# Shaping a nanobody to the helical face of a DUF3310 protein

How can a binder cover oily side chains when they lie among polar and charged ones? That is the problem posed by this site on a DUF3310 domain-containing protein from Hyphomicrobiales, where helices and loops mix leucine, valine and methionine with histidine, tyrosine, arginines and acids. Burying nonpolar surface is generally favorable, but a polar group that loses its water usually needs a new partner.

The target sequence, which may be one domain of the protein, is: MSNLRRDLMFQVFLHVNRELTDFQRAMLKKIVGPDATPETIRDAVVRIGQQIKLLSDAGWKPNREPGDQVLKPNHYDRLPMEPTYFLVESGGYHWCIENAFKYLCRFPWKNGIEDLGKSSRNLLMYQAYVAGDPSWSR

The binder is a nanobody (VHH) that starts as: EVQLVESGGGLVQAGESLRLSCAASGSLSGVLYMGWYRQPPGKQREGVAAILSDGAELYAESVKGRFAISKANAKNTVYLQMNSLRPEDTAVYYCKVQTRSARYWGQGTQVTVSS

The two are predicted to dock like this:
Amino acid sequence: MSNLRRDLMFQVFLHVNRELTDFQRAMLKKIVGPDATPETIRDAVVRIGQQIKLLSDAGWKPNREPGDQVLKPNHYDRLPMEPTYFLVESGGYHWCIENAFKYLCRFPWKNGIEDLGKSSRNLLMYQAYVAGDPSWSR
Amino acid sequence: EVQLVESGGGLVQAGESLRLSCAASGSLSGVLYMGWYRQPPGKQREGVAAILSDGAELYAESVKGRFAISKANAKNTVYLQMNSLRPEDTAVYYCKVQTRSARYWGQGTQVTVSS
Repeated sequence: MSNLRRDLMFQVFLHVNRELTDFQRAMLKKIVGPDATPETIRDAVVRIGQQIKLLSDAGWKPNREPGDQVLKPNHYDRLPMEPTYFLVESGGYHWCIENAFKYLCRFPWKNGIEDLGKSSRNLLMYQAYVAGDPSWSR
Repeated sequence: EVQLVESGGGLVQAGESLRLSCAASGSLSGVLYMGWYRQPPGKQREGVAAILSDGAELYAESVKGRFAISKANAKNTVYLQMNSLRPEDTAVYYCKVQTRSARYWGQGTQVTVSS
């Protein structure tokens, strides 16, 4: 059944962080939500790939200003509950899941499609780990 | 610095009610949510309910419909009304305040529900 410790924290994380898009919320639910399974994580990889193509075809760029990020970084204002605080407070996630979570949370305001690719790569590494593949960390 | 003082715990029979209180004092800037966690005997601490700065209330599935969280802003006090208590609600209940930069815990109050 769901991890009650993680379930409430995840509900709080999603609610407090109002600027998360519907896409981000859906993917985060598939990887760390109370109903997350290896199957939902595989589906997340597929949907992230679809999103990368959609955004690339549209010429989409992340919403960041290089000078503003250096002088006045805006990450704190957009996600009041930082992904790192959620991950530490909840605990018990595999390293790859934690990385994928962070990249999914930041992509619209940092490295865009590159962050989505990094998130997908970490989910694939996690899938190999769960499957017992000895080369999962390569 | 934030200090949290819980009260209201005790021993009750199944089906009865209790109301927990948590008075917060100190510098309460940047609060994201206030809430209640519990640690059942021999188990890890788990979330019970949270009230967010915008007034939204969130509940663990196991307590929905039985527990109600509320806040008295003038007193910086958060309450947990626990109705229809069950033996599995037996735990030490902790108040929590989460800010952008820190988390604060109370010392806990024991709730014991006997059959």

Numbering runs sequentially along each chain and follows no antibody scheme. All structures and binding effects described here come from computation, and none has been measured. Each design makes one replacement in the working design, the best so far, and is compared with it.

## The binder's CDR2 and CDR3 loops

What does Y59->F do in CDR2? The starting design has no reliable placement on the target, so Y59 has no known partner. Predicted binding stays about the same, and Y59 is kept. F59 forms a hydrogen bond to the target's Q11 through its backbone, an interaction that does not require any particular side chain.

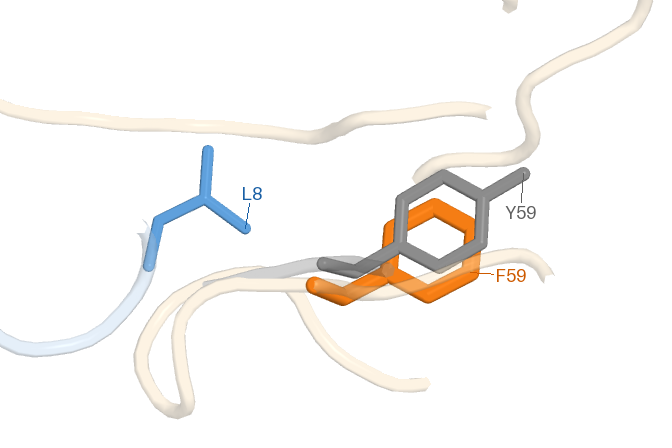
Y59->F is shown with the target's L8, with the old side chain in gray, the new one in orange and target residues in blue. Only one of the repeated predictions is pictured each time, with dashes for its possible hydrogen bonds; the discussion ignores those that don't recur across predictions.

Next door in CDR2, what follows from L58->E? The contacts of L58 are likewise unknown at this stage. The replacement is predicted to weaken binding and is dropped. This design also lacks a reliable placement, so contacts cannot explain the result, though a carboxylate may be a poor substitute where leucine could be buried.

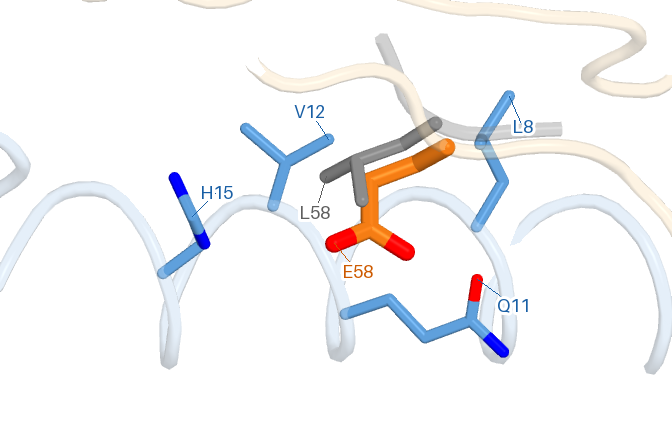
L58->E is shown with the target's L8, Q11, V12 and H15.

How does S101->D fare in CDR3? With the starting design unplaced, no partner can be assigned to S101. Binding is predicted to be essentially unchanged, and the serine stays. D101 makes no consistent contact with the target, which may be why the added charge matters so little.

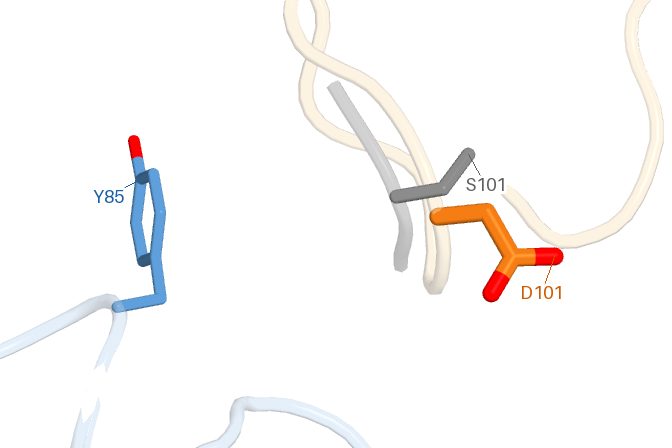
S101->D is shown with the target's Y85.

What about Y59->M, which trades a ring for a flexible chain? Y59 still has no defined contacts. The prediction is for about the same binding, so tyrosine remains. The methionine design cannot be placed with confidence, but the similar results for three side chains suggest that this position is not what limits the starting design.

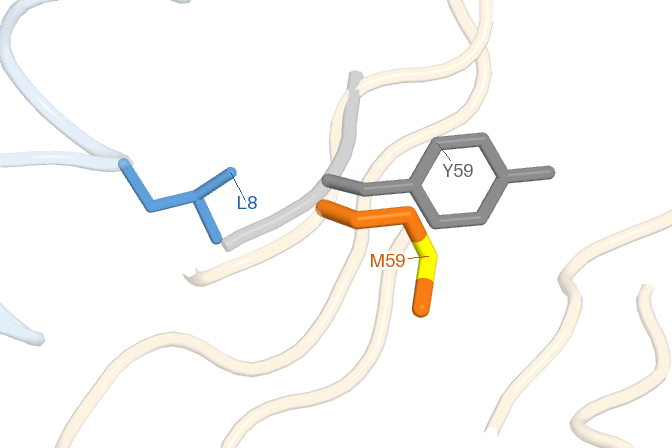
Y59->M is shown with the target's L8.

What happens when Q98->K puts a positive charge into CDR3? Q98 has no established partner either. This replacement is predicted to strengthen binding, and it enters the working design. The nanobody now has a credible placement, with K98 lying against the target's Y85. Lysine's hydrocarbon stem may suit the aromatic ring while leaving its charged tip free to meet water.

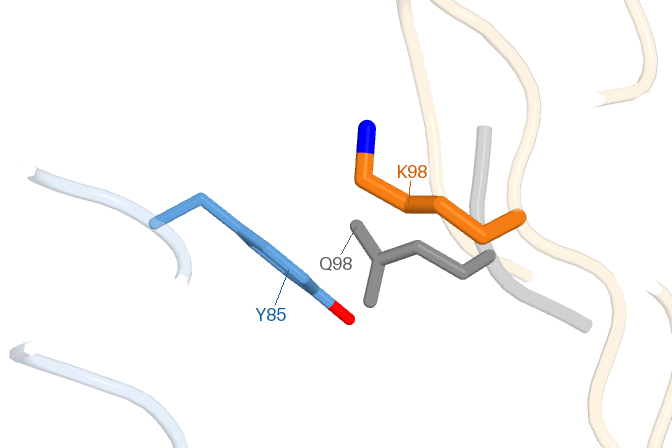
Q98->K is shown with the target's Y85.

## Beside the target's H15 and R18

What is the effect of reversing a CDR2 charge with D54->R? In the working design, D54 hydrogen-bonds to the target's H15. Predicted binding hardly moves, and D54 is retained. R54 loses that bond and brings its positive charge near the target's R18. The binder's A56 also loses contact with H15, and its E61 loses a backbone hydrogen bond to the target's D7. These contacts do not explain the neutral result, although a long, flexible polar chain may be able to keep its tip in water.

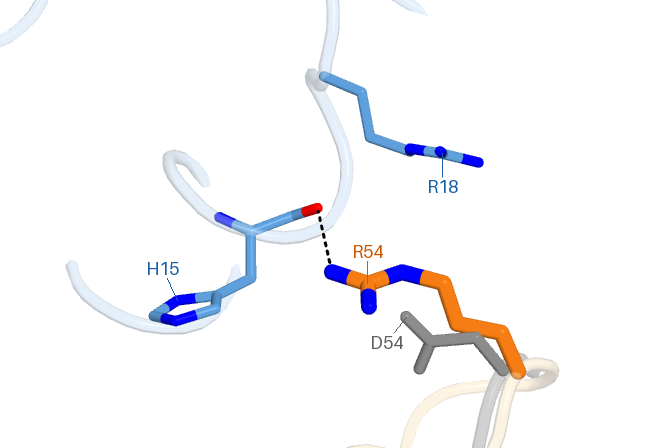
D54->R is shown with the target's H15 and R18.

How does D54->W compare? It too removes the aspartate that bonds to the target's H15. This time binding is predicted to weaken greatly, and the design is set aside. No dependable placement survives, so there are no new contacts to examine. Since arginine is tolerated, size alone is an unlikely cause, and a rigid, largely nonpolar ring may simply fit this polar patch badly.

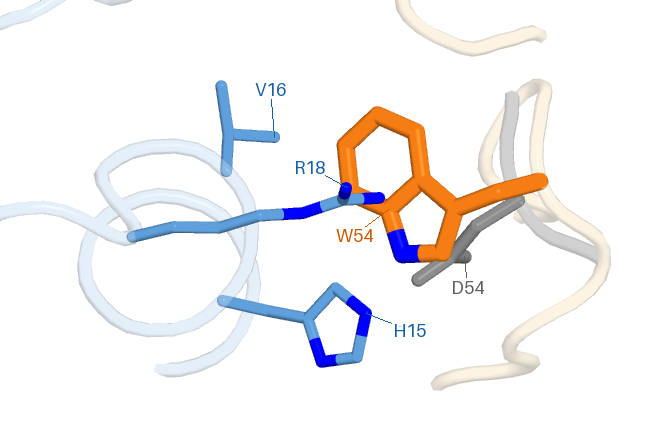
D54->W, laid onto the earlier design's pose, is shown with the target's H15, V16 and R18.

## Around the target's Y85 and V12

What does R103->D do in CDR3? R103 rests against the target's E89 and forms a salt bridge with it. The reversal is predicted to strengthen binding, and D103 joins K98 in the working design. The aspartate touches the target's Y85 and hydrogen-bonds to it, despite sitting near the like charge of E89. That bond may be worth more than the salt bridge, since ion pairs exposed to water often contribute little. An acid might also offset the positive charge of the binder's K96 and K98.

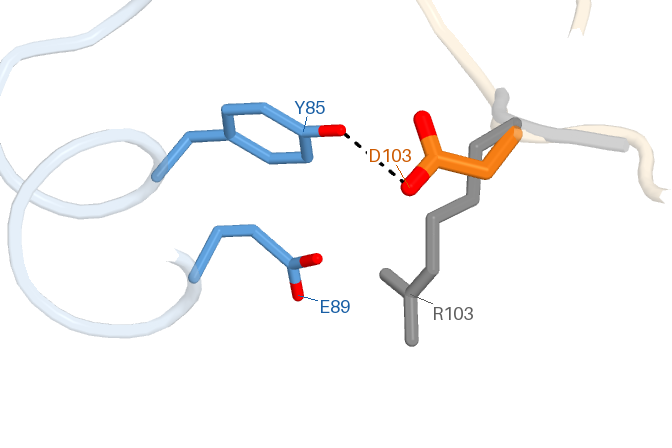
R103->D is shown with the target's Y85 and E89.

In CDR1, what comes of Y33->G? The side chain of Y33 lies against the target's V12. A large weakening of binding is predicted, so the tyrosine stays. The glycine design has no trustworthy placement. Removing the ring probably leaves the valine uncovered, and glycine may also loosen the binder's backbone.

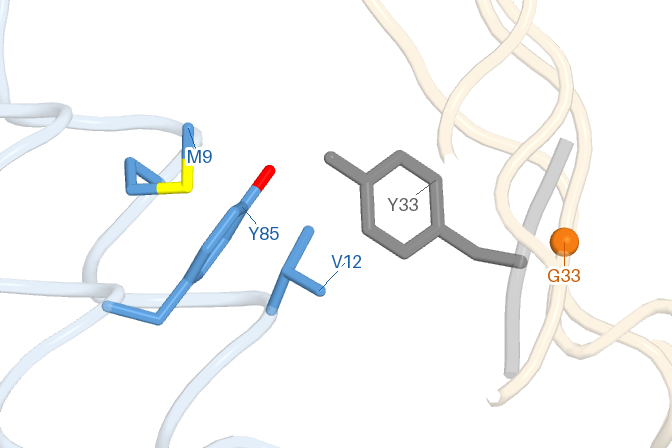
Y33->G is shown with the target's M9, V12 and Y85.

## From the target's H15 to its P80 loop

What does the compact, branched side chain of D54->V bring? In the current working design, D54 hydrogen-bonds to the target's H15 and also touches R18, forming a salt bridge. The replacement is predicted to weaken binding severely and is discarded. Once again the nanobody cannot be placed reliably. Valine is close to aspartate in size but has no polar group, which supports the inference that polarity matters more than size here.

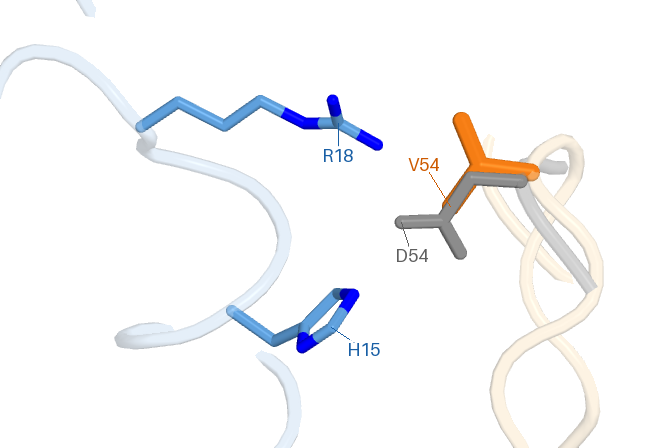
D54->V, laid onto the earlier design's pose, is shown with the target's H15 and R18.

How does CDR3 respond to R100->Y? R100 leans on the target's P80. The design is predicted to bind about as well as before, and arginine is kept. Y100 also meets P80, while the binder's L32 loses a contact with the target's V16. Either an arginine chain or an aromatic ring can apparently cover the proline, so the charge seems dispensable.

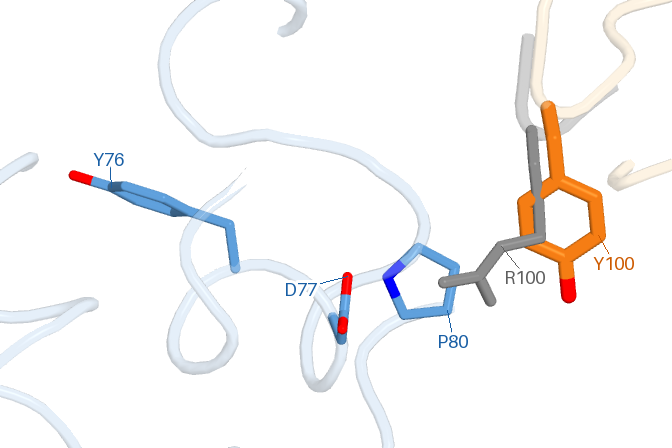
R100->Y is shown with the target's Y76, D77 and P80.

What changes with L52->M in CDR2? L52 sits against the target's H15 and V16. Methionine is predicted to strengthen binding and is carried forward alongside K98 and D103. M52 keeps the H15 contact and reaches V12 instead of V16, while the binder's A56 draws back from H15. The unbranched, flexible chain plausibly follows this helix surface more closely than leucine can.

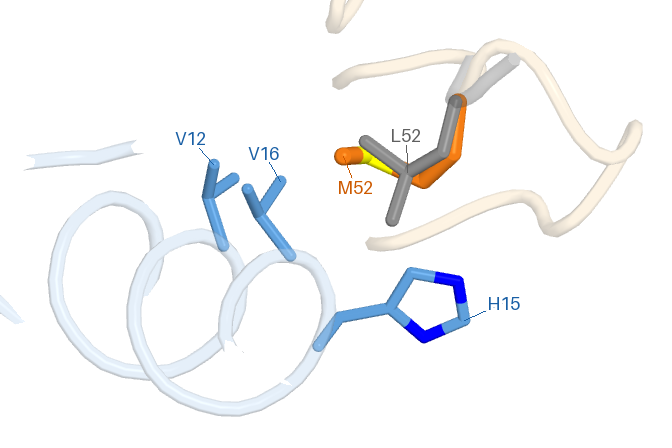
L52->M is shown with the target's V12, H15 and V16.

What does the same exchange do in CDR1, as L32->M? L32 touches the target's P80. Predicted binding is about level with that of the working design, which keeps L32. M32 retains P80 and extends to the target's V16 and M81. The wider reach brings no evident gain, perhaps because ordering a flexible chain costs about as much as the added contact returns.

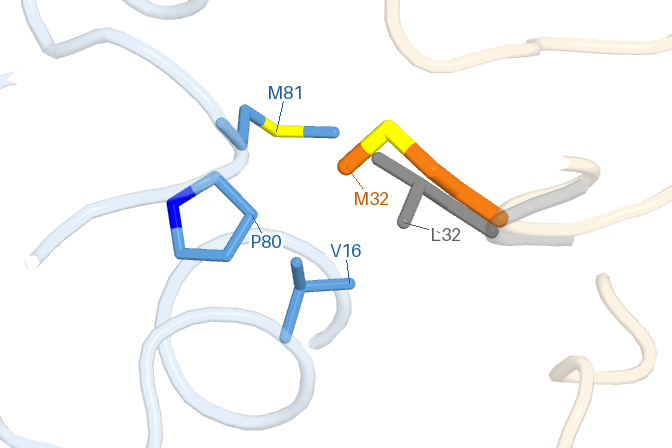
L32->M is shown with the target's V16, P80 and M81.

## Facing the target's Y85 and E89

With M52 in place, what is the result of D103->R? D103 touches and hydrogen-bonds to the target's Y85, close to the negative charge of E89. Restoring arginine is predicted to weaken binding, so D103 stays. R103 contacts both residues and regains the E89 salt bridge, but lacks the hydrogen bond to Y85. Elsewhere, the binder's L32 reaches the target's M81, and its R100 bonds to the backbone of the target's Y76. Aspartate is thus favored in both directions despite these additions, consistent with the Y85 bond being the more valuable interaction.

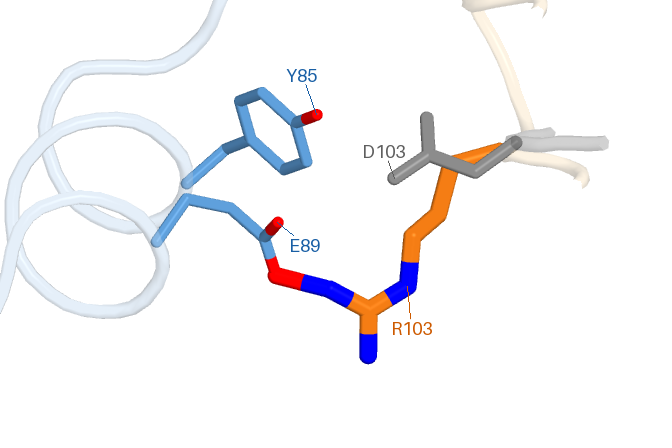
D103->R is shown with the target's Y85 and E89.

What does K96->R, which preserves a CDR3 charge, do? K96 hydrogen-bonds to the target's Y85. Binding is predicted to become much weaker, and lysine is retained. R96 keeps a bond to Y85 and adds a salt bridge with E89, but the binder's framework residue Q44 loses its hydrogen bond to the target's R5. The contacts do not readily account for so large a drop. One possibility is that the broader guanidinium group shifts how the whole nanobody sits.

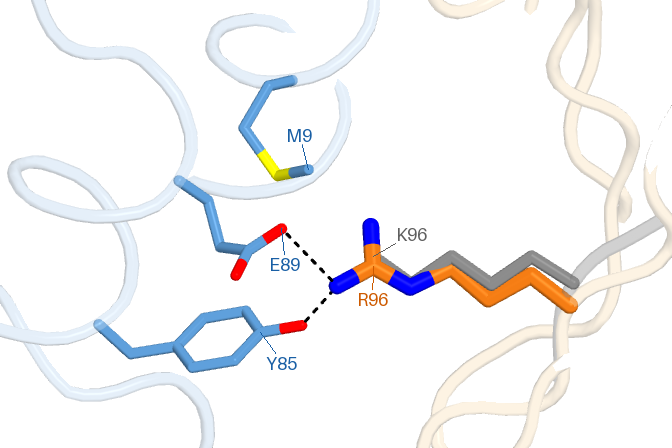
K96->R is shown with the target's M9, Y85 and E89.

## The CDR2 turn at the target's H15

How does the neutral hydroxyl of D54->T perform? D54 touches the target's H15, hydrogen-bonds to it and forms a salt bridge with R18. The replacement is predicted to weaken binding and is not adopted. T54 keeps a hydrogen bond to H15 but loses the close packing and the salt bridge. Its hydroxyl may explain why the loss is milder than with valine. Charge pairing cannot be the whole story, since arginine is tolerated in an earlier design, and the position may more broadly prefer a strongly polar side chain.

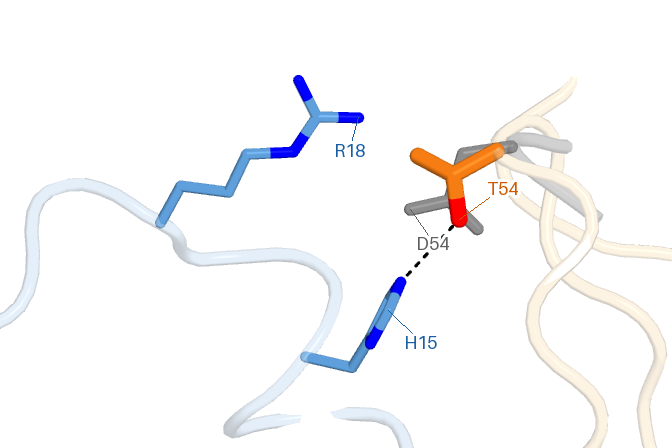
D54->T is shown with the target's H15 and R18.

What does A56->S do nearby? A56 only grazes the target's H15. No appreciable change in binding is predicted, and alanine stays. S56 makes equally faint contact, so its hydroxyl appears to find no useful partner. The salt bridge from the binder's D54 to the target's R18 disappears in this design, suggesting that this ion pair is not essential by itself.

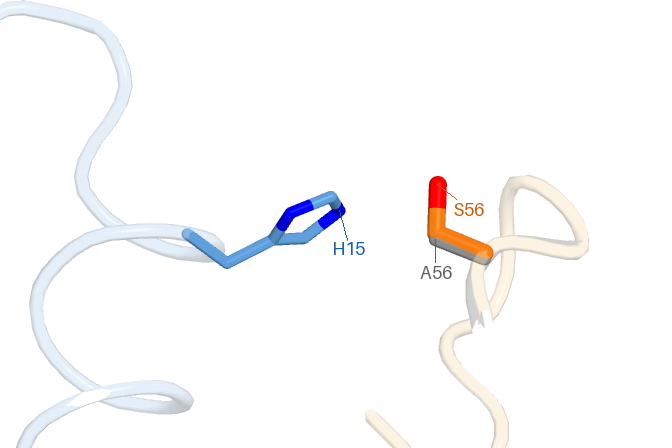
A56->S is shown with the target's H15.

## The whole interface

The best design overall carries L52->M/Q98->K/R103->D. It is predicted to bind far more strongly than the starting nanobody, and its modelled interface is moderately confident.

Its sequence is: EVQLVESGGGLVQAGESLRLSCAASGSLSGVLYMGWYRQPPGKQREGVAAIMSDGAELYAESVKGRFAISKANAKNTVYLQMNSLRPEDTAVYYCKVKTRSADYWGQGTQVTVSS

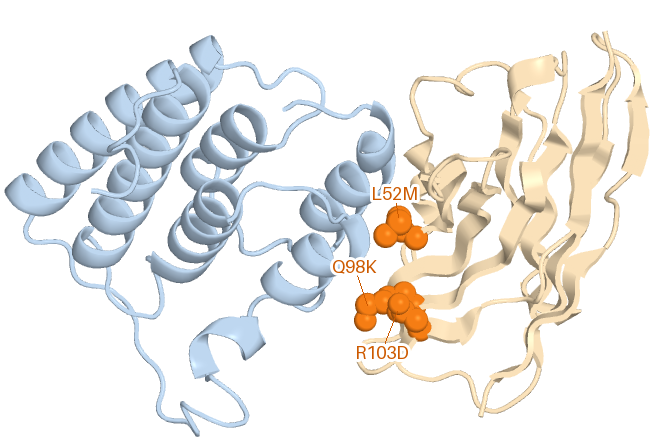
The whole final complex is shown with the target in pale blue, the binder in pale orange and the side chains that differ from the start as orange spheres.

## What this target wants from a binder

Along the target's helix from L8 to H15, the predictions favor nonpolar cover. The binder's Y33 meets V12 and M81, M52 meets V12 and H15, and L58 spans Q11, V12 and H15. Methionine is preferred to leucine at 52, while glycine at 33 and glutamate at 58 are disfavored. Beside the target's H15 and R18, binder position 54 calls for a strongly polar residue such as aspartate, with threonine poorer and valine or tryptophan far poorer.

Around the target's Y85, the predictions favor the binder's K96 and D103 as hydrogen-bond partners and K98 for packing. They argue against arginine at 96 or 103, even though each offers a salt bridge to the target's E89.

Further support comes from binder positions whose side chains remain untested: Y37 on the target's M9, A50 on L8, Q44 through E46 on R5, and the E61 backbone on D7. Binder positions 32, 56, 59, 100 and 101 tolerate the replacements tried without gaining from them. Overall, the predictions favor close nonpolar fit on the helix and polar partners for H15 and Y85 over simply adding contacts or opposite charges.